# Mutating an antibody Fv against a Bacteroidota HMA domain

An arginine stands out in this binding site, a positive charge on a β-strand amid hydrophobic side chains and aspartate-rich loops. It belongs to the target, an HMA domain-containing protein from Bacteroidota. All structures and binding outcomes here are computed predictions, not experimental measurements.

Target sequence: MDILVFKTSVTQAQQVSKVKTLLTSIPAVIKWNFDLDDPDNILRVIADQLSPRQVESVLQTAGFSCQELDD

Starting antibody Fv: VH: QVQLVQSGAEVKKPGASVKVSCKASGYTFKYAYTHWVRQAPGQGLEWMGRIKTSSGYTKYAPRLQDRVTMTRDTSTSTVYMELSSLRSEDTAVYYCARGFYSPAELDYWGQGTTVTVSS VL: DVVMTQSPLSLPVTLGQPASISCKSSQSLDSVYGNWYLNWFQQRPGQSPRRLIYEYSIRSSGVPDRFSGSGSGTDFTLKISRVEAEDVGVYYCMQHKNGLITFGQGTRLEIK

Numbering runs sequentially along each chain rather than following an antibody scheme. In the starting model, heavy-chain Arg50, Lys52 and Lys59 form salt bridges with the target's acidic stretch from Asp35 to Asp40. Heavy-chain Phe100 and Tyr101 meet the target strands at Ile3 and Arg44, while light-chain Tyr33 rests against a helix.

Each mutant is built on and compared with the reference, the best design so far, which is initially the starting Fv.

## Light-chain Asn98 to Pro

Asn98, in CDR-L3, only grazes target Asp37. The mutation is predicted to be affinity-neutral. Proline packs against Asp37, but a nonpolar ring probably gains little beside a charged side chain. The reference stays.

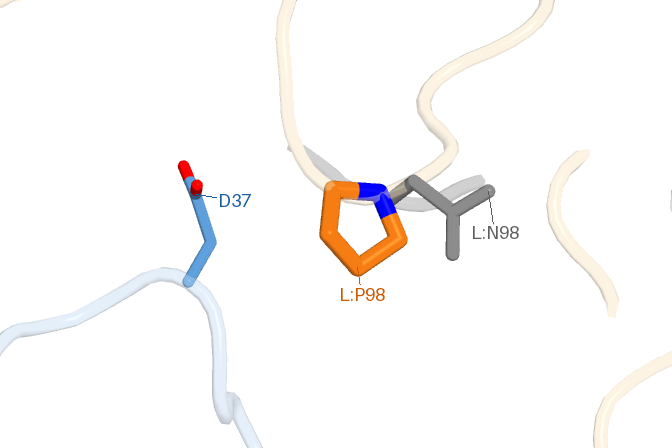
Light-chain Asn98 to Pro beside target Asp37, with the old side chain gray, the new one orange and the target blue. Throughout, dashed lines are the polar contacts of just the one model drawn; the text counts only contacts that most of the models share.

## Heavy-chain Tyr31 to Ser and Tyr101 to Phe

Tyr31, in CDR-H1, lies against target Leu69 and hydrogen-bonds to its backbone, while Tyr101, in CDR-H3, leans on target Arg44. With both mutations, predicted binding holds steady, and neither is kept. Ser31 has no lasting contact, and Phe101 makes a backbone hydrogen bond to Arg44. A loss and a gain may cancel, or both may be unimportant here.

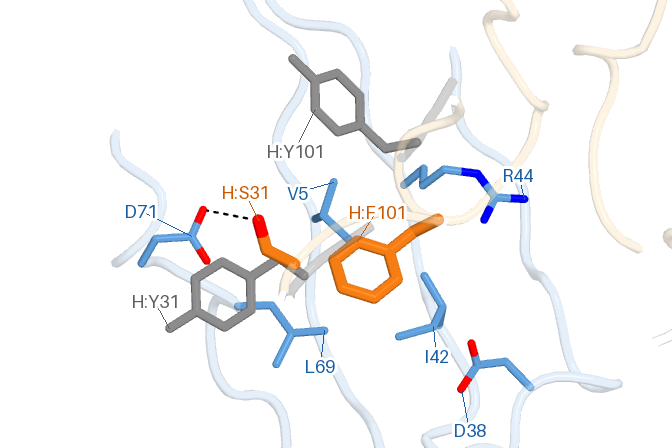
Heavy-chain Tyr31 to Ser and Tyr101 to Phe near target Val5, Arg44 and Leu69, with the old binder overlaid on the new pose.

## Heavy-chain Lys30 to Tyr and Pro103 to Tyr

Lys30, in CDR-H1, forms a salt bridge with target Asp71, and Pro103, in CDR-H3, brushes target Ile46. The modeled complex is about as stable as before, so the reference stands. The pose shifts, with Tyr103 reaching target Val5 and Arg44 and Tyr30 finding no steady partner. The new packing may be offset by lost salt bridges, including that between light-chain Glu55 and target Lys31.

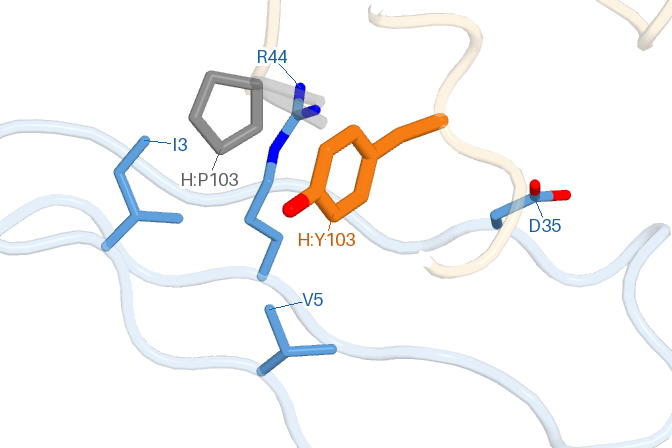
Heavy-chain Pro103 to Tyr near target Ile3, Val5, Asp35 and Arg44, with the old binder overlaid on the new pose.

## Heavy-chain Tyr31 to Met

Tyr31 holds target Leu69 through packing and a hydrogen bond. Relative to the reference, methionine does not appreciably alter the predicted association and is not kept. It lies along target Leu69, Asp70 and Asp71, while heavy-chain Lys30 stops packing against Asp71, which suggests an even exchange.

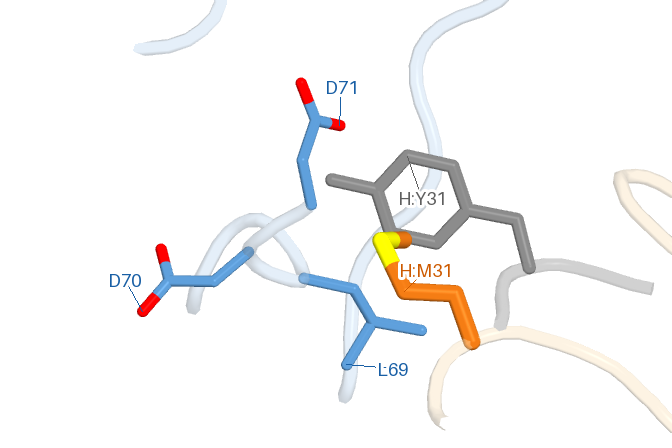
Heavy-chain Tyr31 to Met beside target Leu69, Asp70 and Asp71.

## Heavy-chain Ser102 to Tyr

Ser102, in CDR-H3, scarcely reaches target Asn33. Mutant and reference come out roughly equivalent in the prediction, so serine stays. Tyr102 packs against Asn33 and heavy-chain Tyr101 hydrogen-bonds to it, but heavy-chain Lys59 loses its salt bridge to target Asp37, perhaps canceling the benefit.

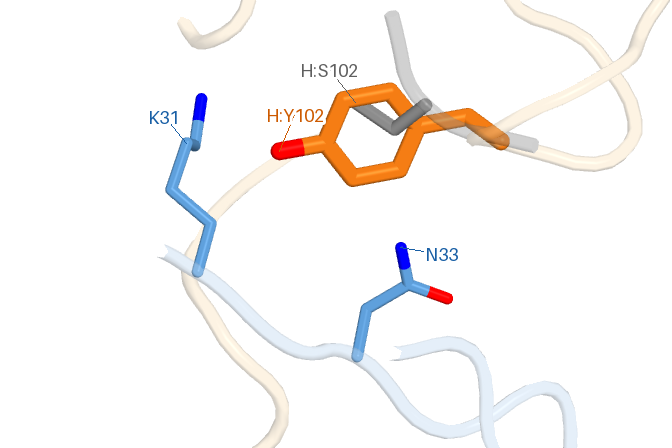
Heavy-chain Ser102 to Tyr beside target Lys31 and Asn33.

## Heavy-chain Tyr101 to Lys

Tyr101 rests on target Arg44. Lysine is predicted to be an affinity-enhancing change, and this mutant becomes the reference. The pose shifts: Lys101 packs against target Val5 and light-chain Glu55 against target Ile46, while CDR-H1 loses packing on target Leu69 and Asp71. Lys101 forms no salt bridge, so the gain may come from its hydrocarbon stem and the new seating.

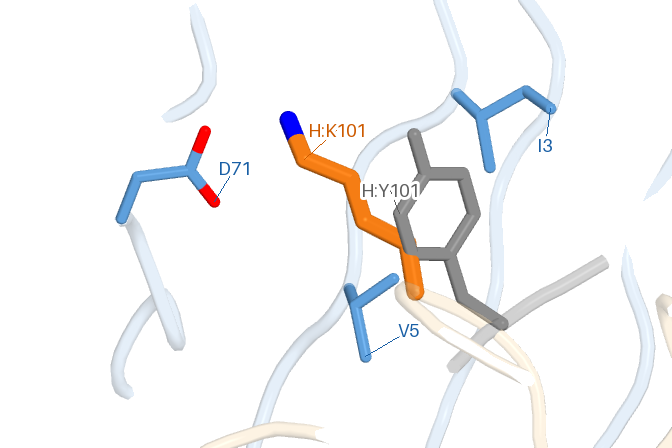
Heavy-chain Tyr101 to Lys near target Ile3, Val5 and Asp71, with the old binder overlaid on the new pose.

## Heavy-chain Ser102 to Val and light-chain Gly34 to Arg

Ser102 now packs against and hydrogen-bonds to target Arg44, while Gly34, in CDR-L1, skims target Trp32 and Asn33. When the pair is introduced, predicted binding declines, and both are dropped. No reliable pose emerges, so contacts cannot explain the result. Either larger side chain might crowd the interface.

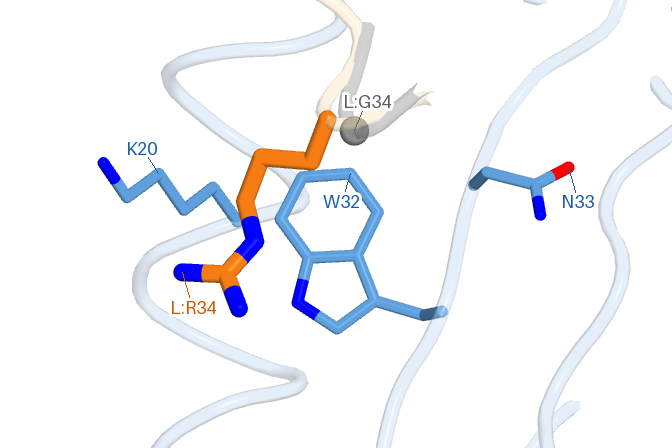
Light-chain Gly34 to Arg near target Lys20, Trp32 and Asn33.

## Heavy-chain Lys52 to Arg and Ser102 to Ala

Lys52, in CDR-H2, forms salt bridges with target Asp38 and Asp40, and Ser102 hydrogen-bonds to target Arg44. The modeled complex is greatly stabilized, and both mutations enter the reference.

Arg52 keeps both salt bridges and adds packing against target Asp38, Asp40 and Ile42, plausibly because its broad, flat guanidinium group suits the acidic loop. Ala102 makes only glancing contact. As the pose shifts, heavy-chain Tyr31 gains packing on target Val5 and a backbone hydrogen bond to Arg44, and heavy-chain Tyr33 hydrogen-bonds to target Asp35. Alanine may permit this rearrangement, but neither mutation can be credited alone.

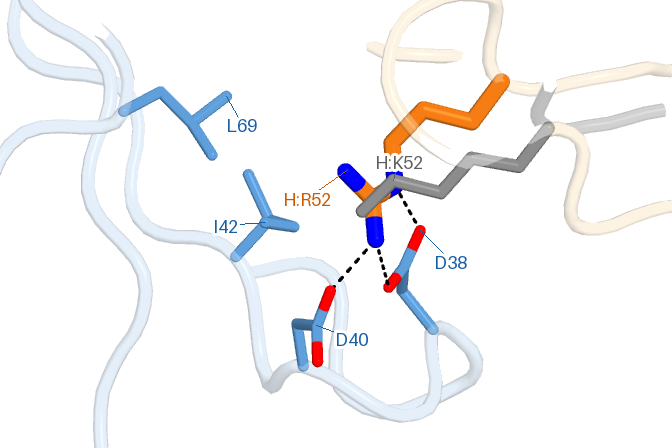
Heavy-chain Lys52 to Arg near target Asp38, Asp40 and Ile42.

## Heavy-chain Tyr33 to Pro and Tyr57 to Ser

Tyr33, in CDR-H1, hydrogen-bonds to target Asp35 and Asp38 and lies against Arg44. Tyr57, in CDR-H2, covers target Pro39. Together the mutations greatly weaken the predicted association and are discarded. The mutant cannot be placed with confidence, so the cause is uncertain, though it loses two contacting rings and proline may distort CDR-H1.

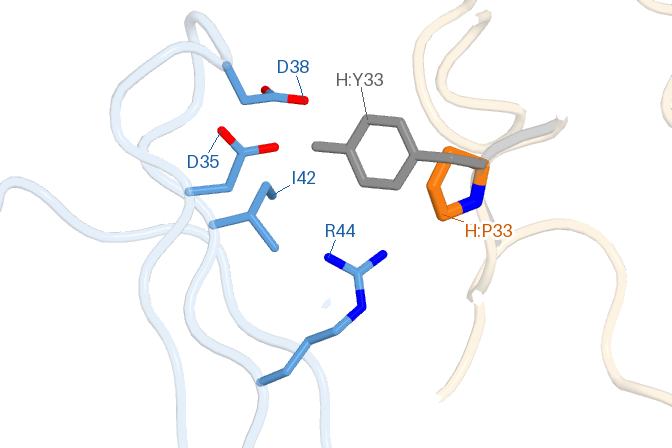
Heavy-chain Tyr33 to Pro near target Asp35, Asp38 and Arg44, with the mutant overlaid on the earlier pose.

## Heavy-chain Lys101 to Phe

Lys101 now lies against target Ile3 and Ile46, with a backbone hydrogen bond to target Asn33. The mutant is predicted to bind better than the reference and replaces it. Phe101 keeps the same contacts, and an uncharged ring probably suits the isoleucines better than lysine does. Phenylalanine brought no net gain earlier, but that was in a different background and alongside heavy-chain Tyr31 to Ser.

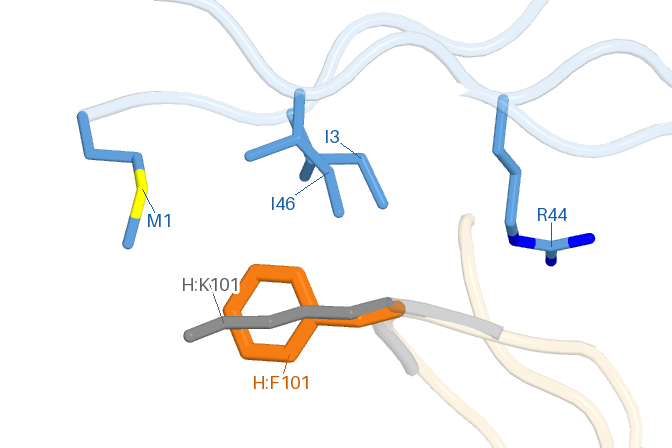
Heavy-chain Lys101 to Phe near target Ile3, Arg44 and Ile46.

## Heavy-chain Ala32 to His and Ala104 to Pro

Ala32, in CDR-H1, just reaches target Arg44, and Ala104, in CDR-H3, has no stable target contact. Predicted affinity after these mutations is sharply reduced, so both alanines stay. Neither new residue engages the target steadily, yet packing rearranges: heavy-chain Arg52 loses it at target Asp40, and Phe101 trades target Ile3 for Asn33. Histidine's bulk or proline's rigidity may reshape the loops.

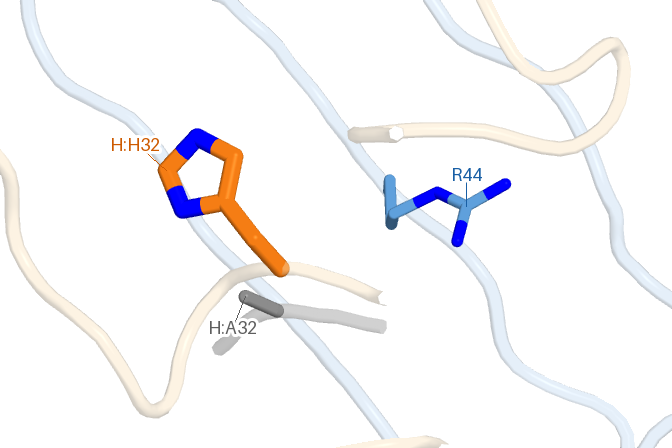
Heavy-chain Ala32 to His near target Arg44.

## Heavy-chain Glu105 to Leu

Glu105, in CDR-H3, makes no persistent contact with the target. Leucine is predicted to be a strongly affinity-reducing change and is not kept. It has no steady contact either. Although new hydrogen bonds appear elsewhere, the backbone bonds from heavy-chain Tyr31 to target Arg44 and from heavy-chain Phe101 to target Asn33 disappear. Glutamate may therefore help position CDR-H3.

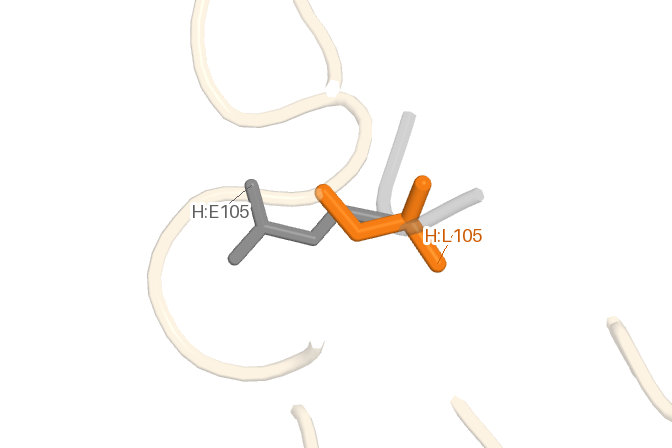
Heavy-chain Glu105 to Leu, with no target residue near enough to show.

## Light-chain Tyr33 to Asn and Asn98 to Gln

Tyr33, in CDR-L1, nestles among target Ala13, Val16, Phe34 and Leu36, and its backbone hydrogen-bonds to that of Phe34. Asn98 grazes target Asp37. With both mutations, predicted binding declines, and the reference stands. Asn33 of the binder keeps the backbone bond but loses Ala13 and Val16, while Gln98 remains marginal. Lost hydrophobic packing is the likelier cause, though it is not isolated.

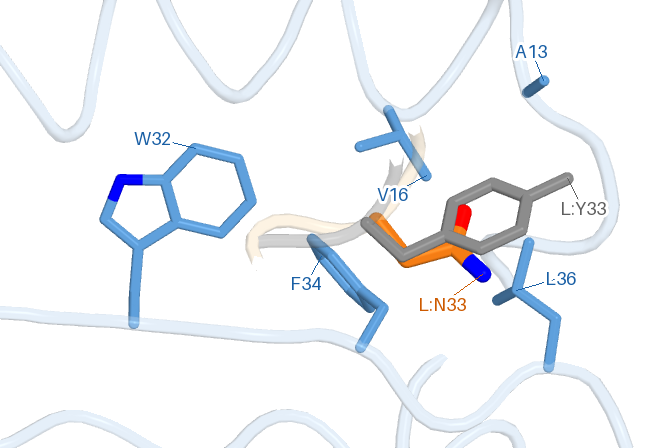
Light-chain Tyr33 to Asn near target Ala13, Val16, Phe34 and Leu36.

## Heavy-chain Phe100 to Tyr

Phe100, in CDR-H3, sits on target Ile3 and makes a backbone hydrogen bond to target Arg44. The stability of the modeled complex is essentially unaffected, and phenylalanine stays. Tyrosine preserves both contacts, and light-chain Asn35 gains a hydrogen bond to the backbone of target Phe34. The hydroxyl seems tolerated but unnecessary.

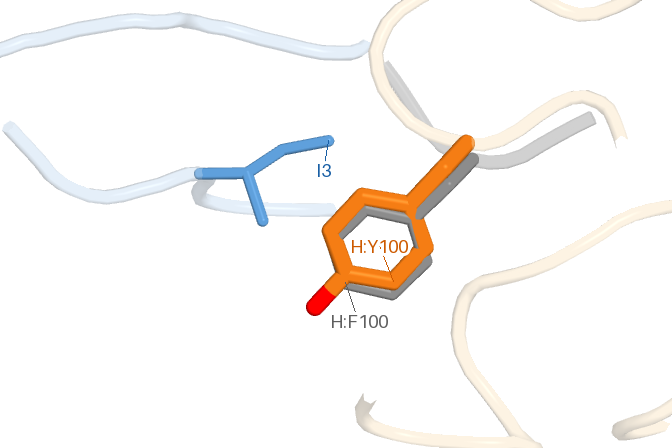
Heavy-chain Phe100 to Tyr beside target Ile3.

## Heavy-chain Tyr57 to Arg

Tyr57 rests against target Pro39 in the acidic loop. Relative to the reference, arginine greatly weakens the predicted association and is rejected. Arg57 still touches Pro39 and forms salt bridges with target Asp38 and Asp40. However, heavy-chain Tyr33 loses its hydrogen bond to Asp38, and heavy-chain Arg50 its salt bridge to target Asp35. The added charge probably disrupts a network whose aspartates already have partners.

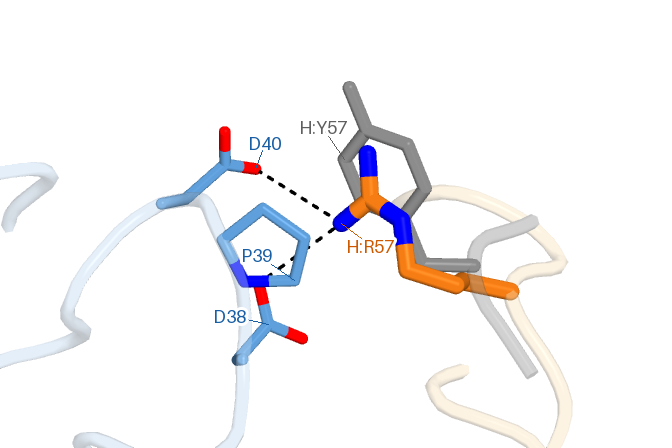
Heavy-chain Tyr57 to Arg beside target Asp38, Pro39 and Asp40.

## Light-chain Asn35 to Ser

Asn35, in CDR-L1, packs against target Asn33. The mutant is predicted to bind worse than the reference, so asparagine stays. Serine hardly reaches Asn33, and heavy-chain Tyr31 loses its packing on target Leu69. The shorter side chain may leave a gap.

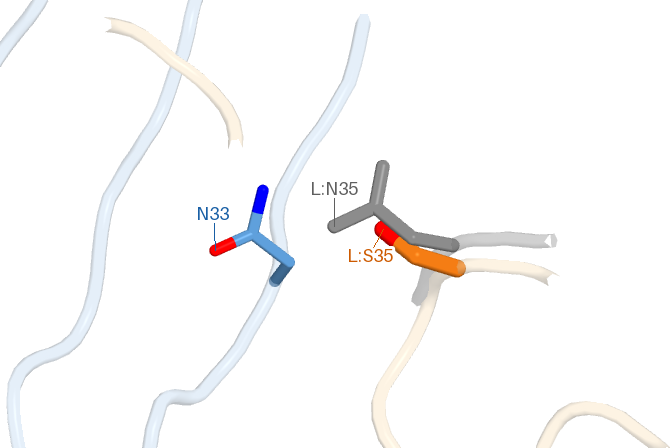
Light-chain Asn35 to Ser beside target Asn33.

## Light-chain Tyr33 to Asn and Lys97 to Leu

Tyr33 covers the target's hydrophobic patch around Val16 and Phe34, whereas Lys97, in CDR-L3, has no lasting target contact. Computed affinity is reduced, and neither mutation is kept. The new asparagine only brushes target Trp32, without the backbone bond to Phe34, and Leu97 finds no steady partner. Both mutants lacking this tyrosine fare worse, which implicates it, although each carries a second mutation.

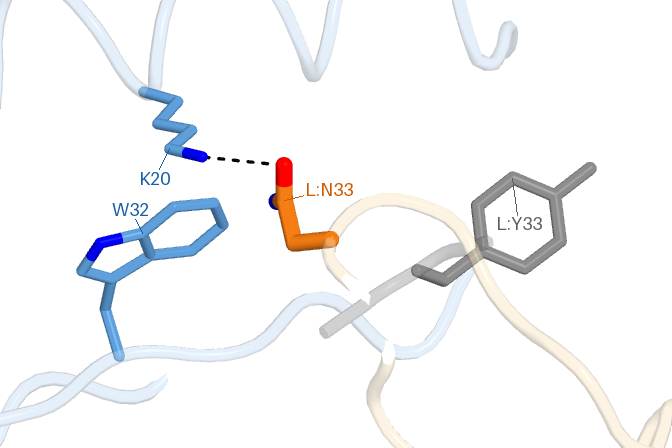
Light-chain Tyr33 to Asn near target Lys20 and Trp32, with the old binder overlaid on the new pose.

## The final design: heavy-chain Lys52 to Arg, Tyr101 to Phe and Ser102 to Ala

The best design carries these three mutations, reaching Phe101 by way of lysine. It is predicted to bind far better than the starting Fv, with moderate confidence in the modeled interface.

Final sequence: VH: QVQLVQSGAEVKKPGASVKVSCKASGYTFKYAYTHWVRQAPGQGLEWMGRIRTSSGYTKYAPRLQDRVTMTRDTSTSTVYMELSSLRSEDTAVYYCARGFFAPAELDYWGQGTTVTVSS VL: DVVMTQSPLSLPVTLGQPASISCKSSQSLDSVYGNWYLNWFQQRPGQSPRRLIYEYSIRSSGVPDRFSGSGSGTDFTLKISRVEAEDVGVYYCMQHKNGLITFGQGTRLEIK

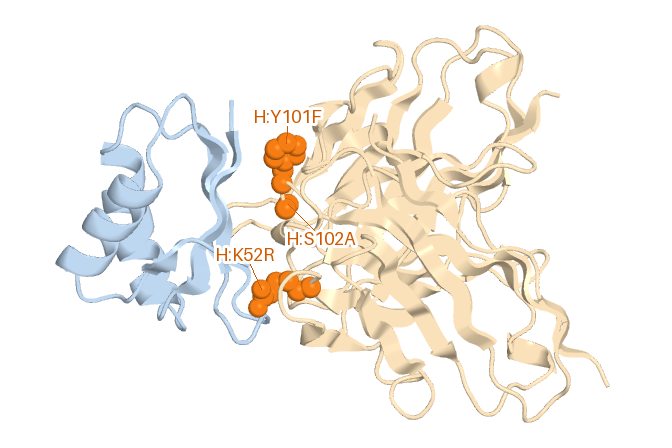
The whole final complex, with the target pale blue, the binder pale orange and side chains that differ from the start as orange spheres.

## What this target wants from a binder

At the target's acidic stretch, the predictions favor an organized set of positive charges and hydrogen-bond donors: heavy-chain Arg50, Arg52, Lys59 and Tyr33, with Tyr57 against target Pro39. Over target Ile3 and Ile46, they favor aromatic rings at heavy-chain positions 100 and 101, with backbone hydrogen bonds to target Arg44 and Asn33. Alanine at heavy-chain 102 is favored in combination with Arg52.

On the light chain, the predictions favor a large aromatic residue at position 33 to span the target's hydrophobic patch, and asparagine over serine at position 35.

They argue against adding an arginine at heavy-chain 57, stripping away the tyrosines that meet the acidic stretch and the helix, or enlarging heavy-chain 102 and light-chain 34 together. They also favor leaving heavy-chain Glu105 and the Ala32 and Ala104 pair alone, since residues with little or no target contact may still hold the binding loops in place.